Client: The target is a glutaredoxin domain-containing protein from Planococcus antarcticus: MKISVYTQTGCGPCKLFKMWLRVEEILYEEKNISENKDYLEEFLAFKAKGVPFTLIEEEGHQTQYVGATSTLKNELRRRKEAKQPKL

The starting nanobody, numbered sequentially, is: QVQLQESGGGLVQAGGSLRLSCAASGRTSSIDIMGWYRQAPGKERELVATIDRGGITEYADSVRGRFTIARDNAKNTVYLQMNSLNPEDTAVYYCNAQILDPREGVADFYWGQGTQVTVSS

Modelled complex:
Amino acid sequence: MKISVYTQTGCGPCKLFKMWLRVEEILYEEKNISENKDYLEEFLAFKAKGVPFTLIEEEGHQTQYVGATSTLKNELRRRKEAKQPKL
Amino acid sequence: QVQLQESGGGLVQAGGSLRLSCAASGRTSSIDIMGWYRQAPGKERELVATIDRGGITEYADSVRGRFTIARDNAKNTVYLQMNSLNPEDTAVYYCNAQILDPREGVADFYWGQGTQVTVSS
Repeated sequence: MKISVYTQTGCGPCKLFKMWLRVEEILYEEKNISENKDYLEEFLAFKAKGVPFTLIEEEGHQTQYVGATSTLKNELRRRKEAKQPKL
Repeated sequence: QVQLQESGGGLVQAGGSLRLSCAASGRTSSIDIMGWYRQAPGKERELVATIDRGGITEYADSVRGRFTIARDNAKNTVYLQMNSLNPEDTAVYYCNAQILDPREGVADFYWGQGTQVTVSS
């Protein structure tokens, strides 16, 4: 599972979501669109309405989420748990 | 729910100056970050400058030291002072506003229609 998160400098929701990802021990790649015009171009090509914008790539499938919604957080926890044996 | 209106674009000779303005209307109390982006013919849109509600700024390296972003929160207006212009600054300049939606954990992007800046040699 590969997770990419598009962010912008000064984005409060982005800071909160990165903190949540760290606490949940979910690995991700940050793509800051303020710091790299190639990341801005990628972000705009998705036509996402805002940041943070999350791509989940797993087994050749890509799923897109706009915002650090409860739907996204629940899905990330579900995928993390699916990789671990139940104890 | 937020409308952005740019003004101040035009034709200027290299070494000249222009000042862009962008006035926001509608639900302006929710605006967090405002900024300017530009798109030259045949190129991707790029960040020029941003300013947050507290006045913290960011600039693209290509404009640092030449351009200044300023914000009047009472008027919900952002300005871009462009000095020492060169032909490579020729582009459509787009105003951007970002609105926080805490329920969705997102900063939503809103764009103006753009204003043309042309710098002749």

Consultant: All structures and binding effects here are computed, not measured, and may be mistaken.

Client: Would you expect Leu100→Phe/Ala107→Pro/Phe109→Tyr to destabilise the complex?

Consultant: Yes, it is likely much less stable, and no reliable pose emerges. In the starting design, our reference, these CDR3 residues all meet the target: Leu100 rests on Pro13, Ala107 hydrogen-bonds backbone to backbone with Val51, and Phe109 lies against the target's Ile33, Phe43, Gly50 and Val51. Proline lacks an amide hydrogen and could disrupt that pairing, but no mutation is isolated.

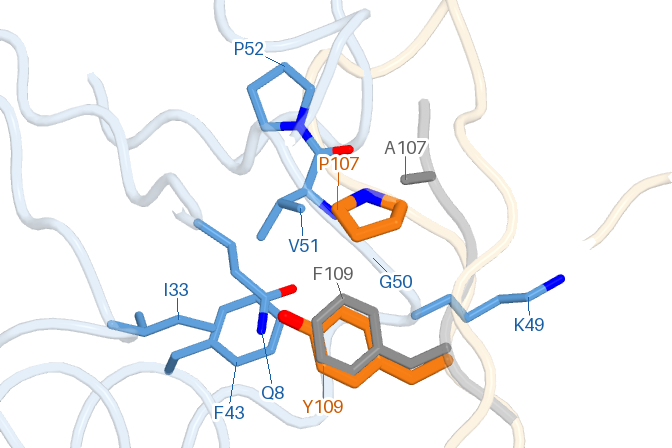
Phe109→Tyr and Ala107→Pro overlaid on the reference pose near target Phe43 and Val51, with old side chains gray, new ones orange and target residues blue. Throughout, dashed lines are the polar contacts of just the one model drawn; the discussion ignores those that don't recur across predictions.

Client: Is the Asp108→Pro variant worse at binding than the reference?

Consultant: Yes, it is predicted to be far worse, with no dependable placement. Asp108 only grazes the target's Lys49 and Gly50, but both its neighbours form backbone hydrogen bonds to the target. Proline probably distorts that stretch.

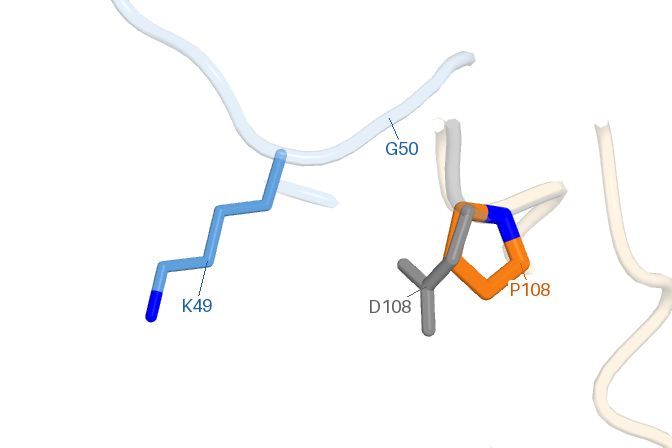
Asp108→Pro beside target Lys49 and Gly50.

Client: Is binding gained or reduced with Ile33→Leu/Gly105→Ala/Phe109→Asp?

Consultant: Sharply reduced, in the prediction, and the pose is uncertain. In the reference, the binder's Ile33 in CDR1 touches target Gly10, and Gly105 pairs with the backbone of target Ala68. Putting a charge into Phe109's hydrophobic site is a plausible cause, though the other mutations may contribute.

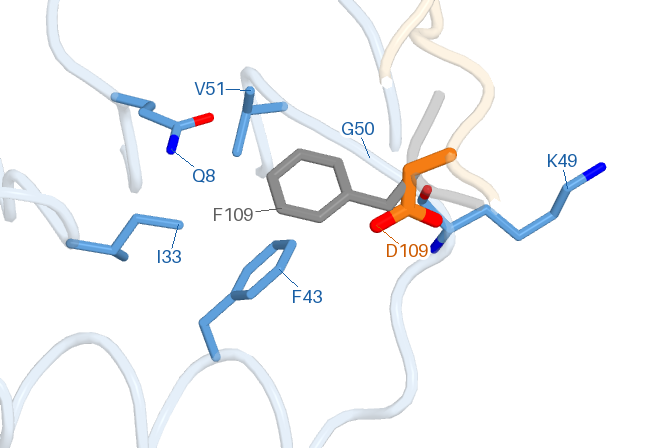
Phe109→Asp overlaid on the reference pose near target Ile33, Phe43 and Val51.

Client: Is Thr50→Gly/Leu100→Lys/Phe109→Tyr an upgrade for binding?

Consultant: No, it is a large predicted downgrade, without a trustworthy pose. Thr50 in CDR2 only brushes target Gln8. The other mutations bring a charge and a hydroxyl to nonpolar contacts, which may be costly, but their effects can't be separated.

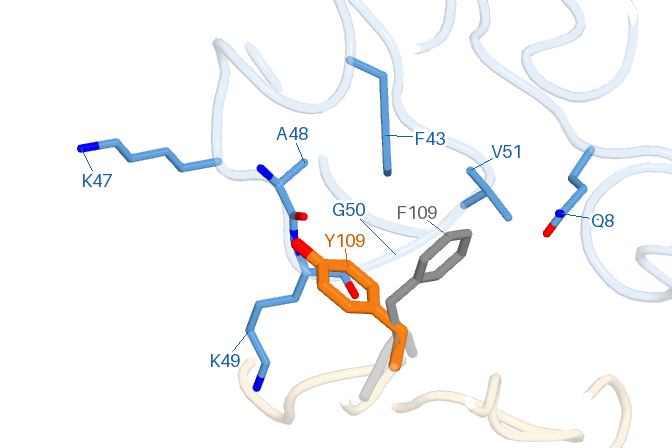
Phe109→Tyr overlaid on the reference pose near target Gln8, Phe43 and Val51.

Client: Does Phe109→His improve binding to the target?

Consultant: No, predicted binding is much worse, and the binder finds no convincing position. Histidine keeps a ring but is more polar, suggesting that the patch around the target's Phe43 and Val51 needs a hydrophobic partner.

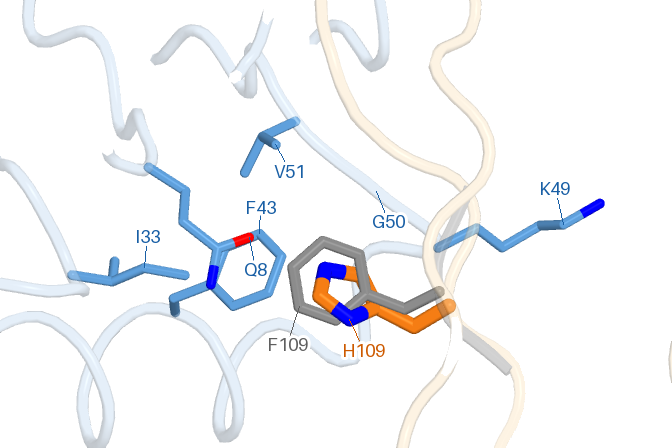
Phe109→His overlaid on the reference pose near target Ile33, Phe43 and Val51.

Client: How does Ala107→Val affect recognition of the target?

Consultant: Recognition is predicted to improve, so this becomes the reference. Valine keeps the backbone bond to target Val51 and reaches Pro13. That added nonpolar contact may outweigh the loss of the binder's Ile33 contact with Gly10 and its Tyr37 hydrogen bond to Gln8.

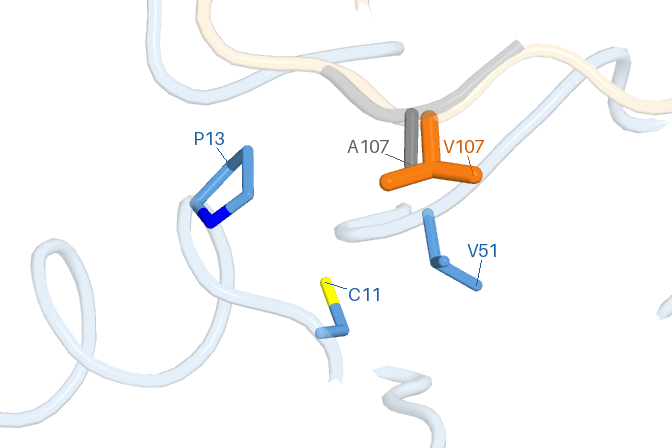
Ala107→Val among target Cys11, Pro13 and Val51.

Client: Would you expect Leu100→Trp to destabilise the complex?

Consultant: Yes, it is likely destabilised considerably. Tryptophan keeps leucine's contact with target Pro13 and adds Gly12, while the binder's Val107 reaches Cys11 and its Asp108 forms a salt bridge with Lys49. Phe109 does lose target Val51, but the contacts don't readily explain so large a drop.

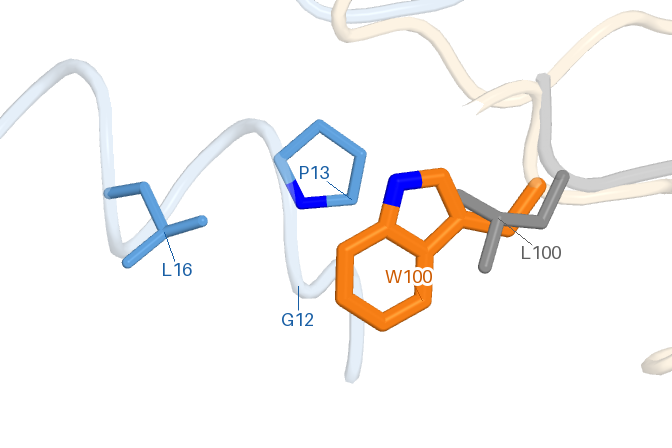
Leu100→Trp near target Gly12, Pro13 and Leu16.

Client: Does Gly105→Ile/Val107→Met/Phe109→Asp bind worse than the reference?

Consultant: Yes, far worse by prediction, with no credible pose. All three positions form backbone bonds in the reference, to target Ala68, Val51 and Lys49 respectively. Extra bulk at 105 and 107 may disturb that pairing, and aspartate again looks ill suited to the hydrophobic site.

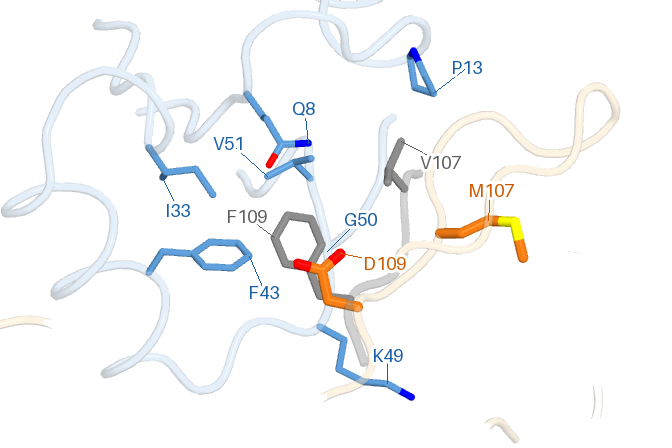
Phe109→Asp and Val107→Met overlaid on the reference pose near target Pro13, Phe43 and Val51.

Client: Is binding gained or reduced with Gln98→Leu/Phe109→Met?

Consultant: It is predicted to be greatly reduced. Leucine, in CDR3, trades a hydrogen bond to target Gln8 for simple packing, while methionine keeps phenylalanine's partners and the backbone bond to Lys49. The lost hydrogen bond might matter here, but other contacts are gained and the cause is unclear.

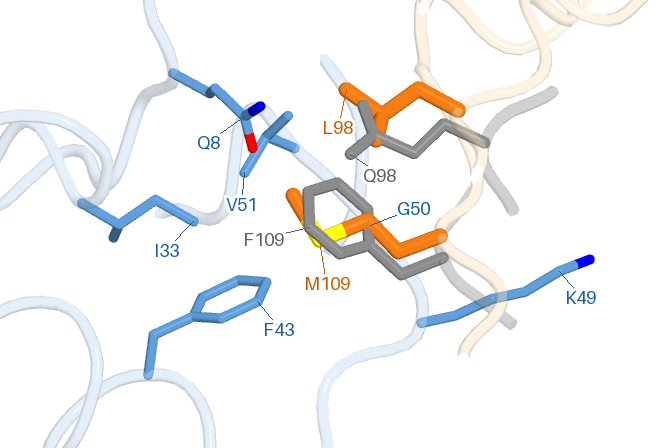
Phe109→Met and Gln98→Leu near target Gln8, Phe43 and Val51.

Client: Is Leu100→Trp/Asp108→Met/Phe109→Met an upgrade over the reference?

Consultant: Yes, it is a predicted upgrade and becomes the reference. Trp100 stays on target Pro13. Met108 settles against Lys49, which aspartate hardly reached, perhaps using lysine's nonpolar stem. Met109 gives up the target's Gln8 and Ile33 but keeps Phe43, Val51 and the backbone bond. Trp100 and Met109 each appeared in a much poorer variant, so context seems to matter, and Met108 can't be credited alone.

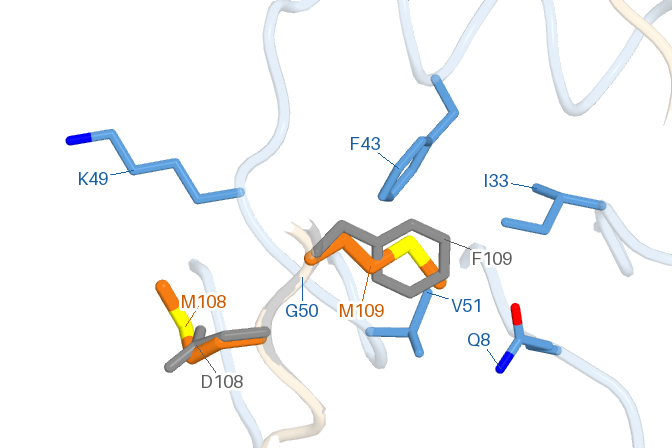
Phe109→Met and Asp108→Met near target Phe43, Lys49 and Val51.

Client: Does Gln98→Leu/Val107→Ala improve binding?

Consultant: Yes, modelled binding improves, and both mutations join the reference. Leu98 again replaces the hydrogen bond to target Gln8 with packing, and alanine retains both Pro13 and the Val51 backbone bond. The binder's Ile33, Leu47 and Glu58 pick up target Gly10, Ser34 and Thr9 respectively, although its Glu46 loses a salt bridge to Lys37. With Trp100 also on Pro13, a smaller residue at 107 may fit better.

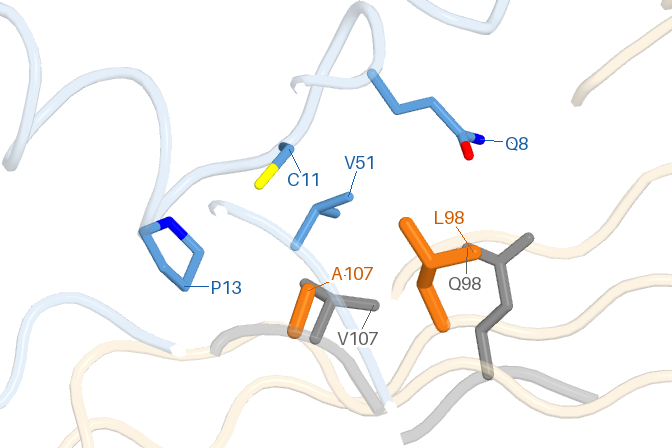
Val107→Ala and Gln98→Leu near target Gln8, Pro13 and Val51.

Client: Could you help me understand what the binder's Ile33→Gly does to recognition?

Consultant: Recognition is expected to suffer. Glycine scarcely reaches target Gly10, and Trp100 loses Gly10 and Cys11. New hydrogen bonds to the target's Thr9, Gly12 and Ser34 apparently don't compensate, so isoleucine may help seat the tryptophan.

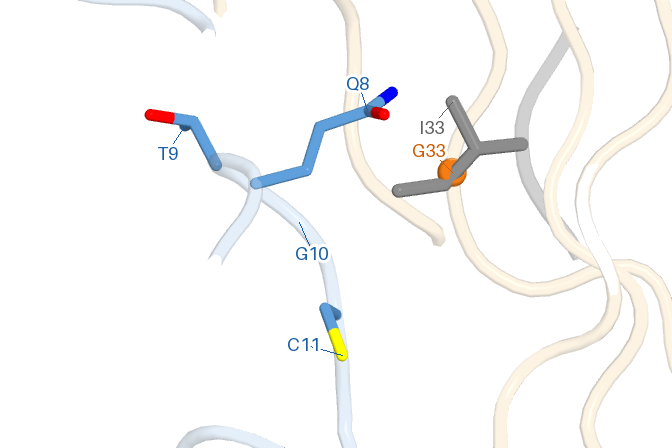
Binder Ile33→Gly beside target Thr9, Gly10 and Cys11.

Client: Would you expect Leu98→Phe to destabilise the complex?

Consultant: Yes, it is likely destabilised severely. The ring keeps target Gln8 and adds Val51, but Trp100 loses Gly10, and framework residues Glu44 and Arg45 lose the target's Lys37 and Leu44. The extra bulk may shift how the binder sits.

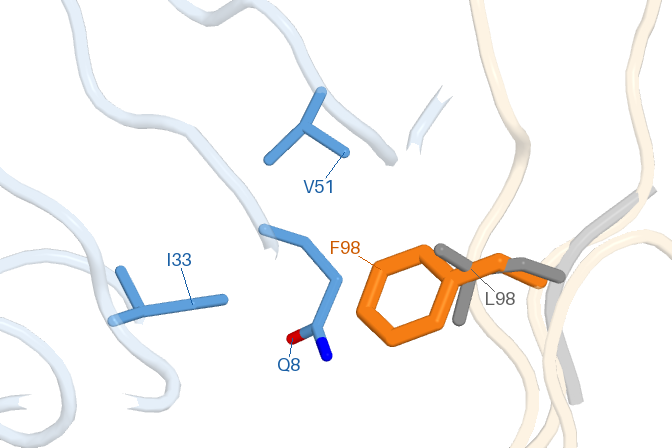
Leu98→Phe near target Gln8, Ile33 and Val51.

Client: Is the Ile33→Trp/Glu104→Gln/Ala107→Lys variant worse at binding?

Consultant: Yes, it is computed to be far worse, and its placement is unresolved. Glu104 in CDR3 only skims the target around Ala68. Crowding target Gly10 with tryptophan or pushing lysine against Pro13 seems a likelier cause, though neither is isolated.

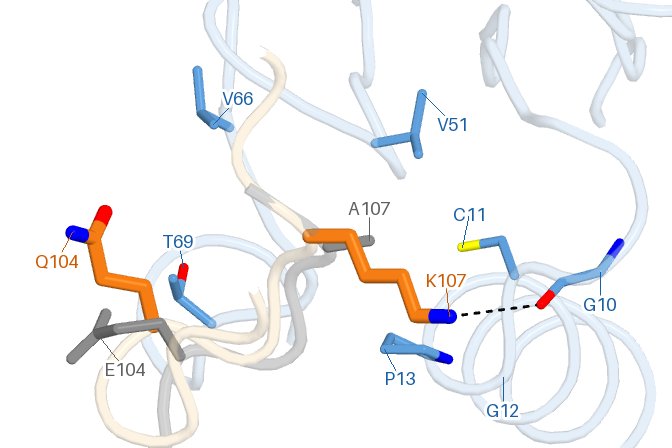
Ala107→Lys and Glu104→Gln near target Pro13, Val51 and Thr69.

Client: Is binding gained or reduced with Trp100→Ile?

Consultant: Reduced, according to the prediction. In this reference, tryptophan covers the target from Gly10 through Pro13, whereas isoleucine reaches only Pro13. The binder's Ala107 also loses Pro13, and Met109 loses Val51. The broad ring seems to suit this glycine-rich surface, given the present neighbours.

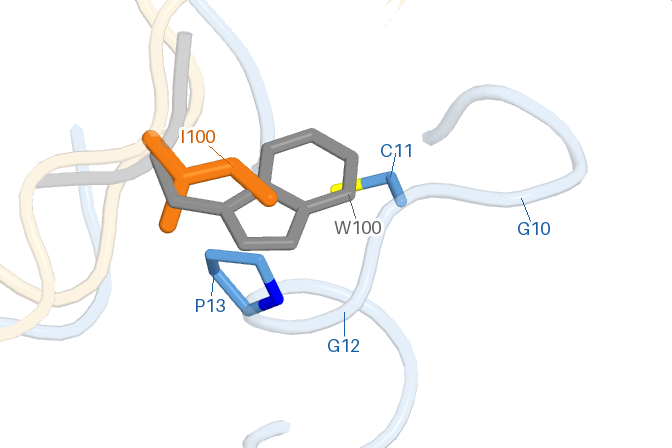
Trp100→Ile against target Gly10, Cys11, Gly12 and Pro13.

Client: Is Leu98→Phe/Trp100→Arg an upgrade for binding?

Consultant: No, it is a predicted downgrade, though milder than Leu98→Phe alone. Phe98 again adds target Val51, arginine keeps only Pro13, and the framework loosens around the target's Lys37 and Leu40. Flexible arginine may leave more room for phenylalanine, at the cost of tryptophan's coverage.

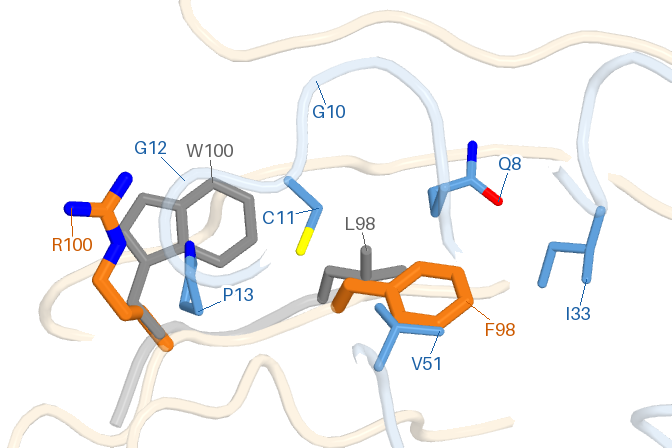
Trp100→Arg and Leu98→Phe near target Gln8, Pro13 and Val51.

Client: Which design is best overall?

Consultant: The one carrying Gln98→Leu/Leu100→Trp/Asp108→Met/Phe109→Met, with alanine restored at 107. It has a confidently modelled interface and is predicted to bind far better than the start: QVQLQESGGGLVQAGGSLRLSCAASGRTSSIDIMGWYRQAPGKERELVATIDRGGITEYADSVRGRFTIARDNAKNTVYLQMNSLNPEDTAVYYCNALIWDPREGVAMMYWGQGTQVTVSS

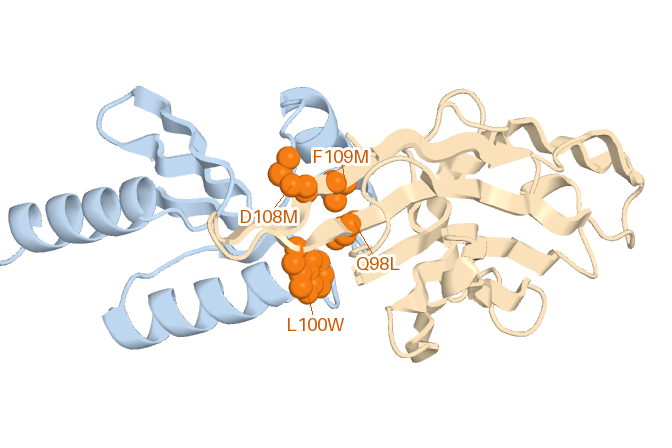
The final complex, with the target pale blue, the binder pale orange and side chains that differ from the start as orange spheres.

Client: So what does this target want from a binder?

Consultant: The predictions favor a CDR3 whose positions 105, 107 and 109 pair with the backbone of target Ala68, Val51 and Lys49. They favor a small nonpolar residue at 107 and a hydrophobic one at 109, against Phe43 and Val51. Leu98 on Gln8, Trp100 across Gly10 to Pro13, and Met108 on Lys49 do well with Met109 as a set, although several fare badly in other combinations. The binder's Ile33 supports this at Gly10, while its framework lies against the target helix from Lys37 to Leu44.

They disfavor proline at 108, polar side chains at 109, phenylalanine at 98, glycine at the binder's 33, and shrinking Trp100 once that set is in place. Charges at 100 or 107 and bulk at 105 also look risky, though they appear only alongside other mutations.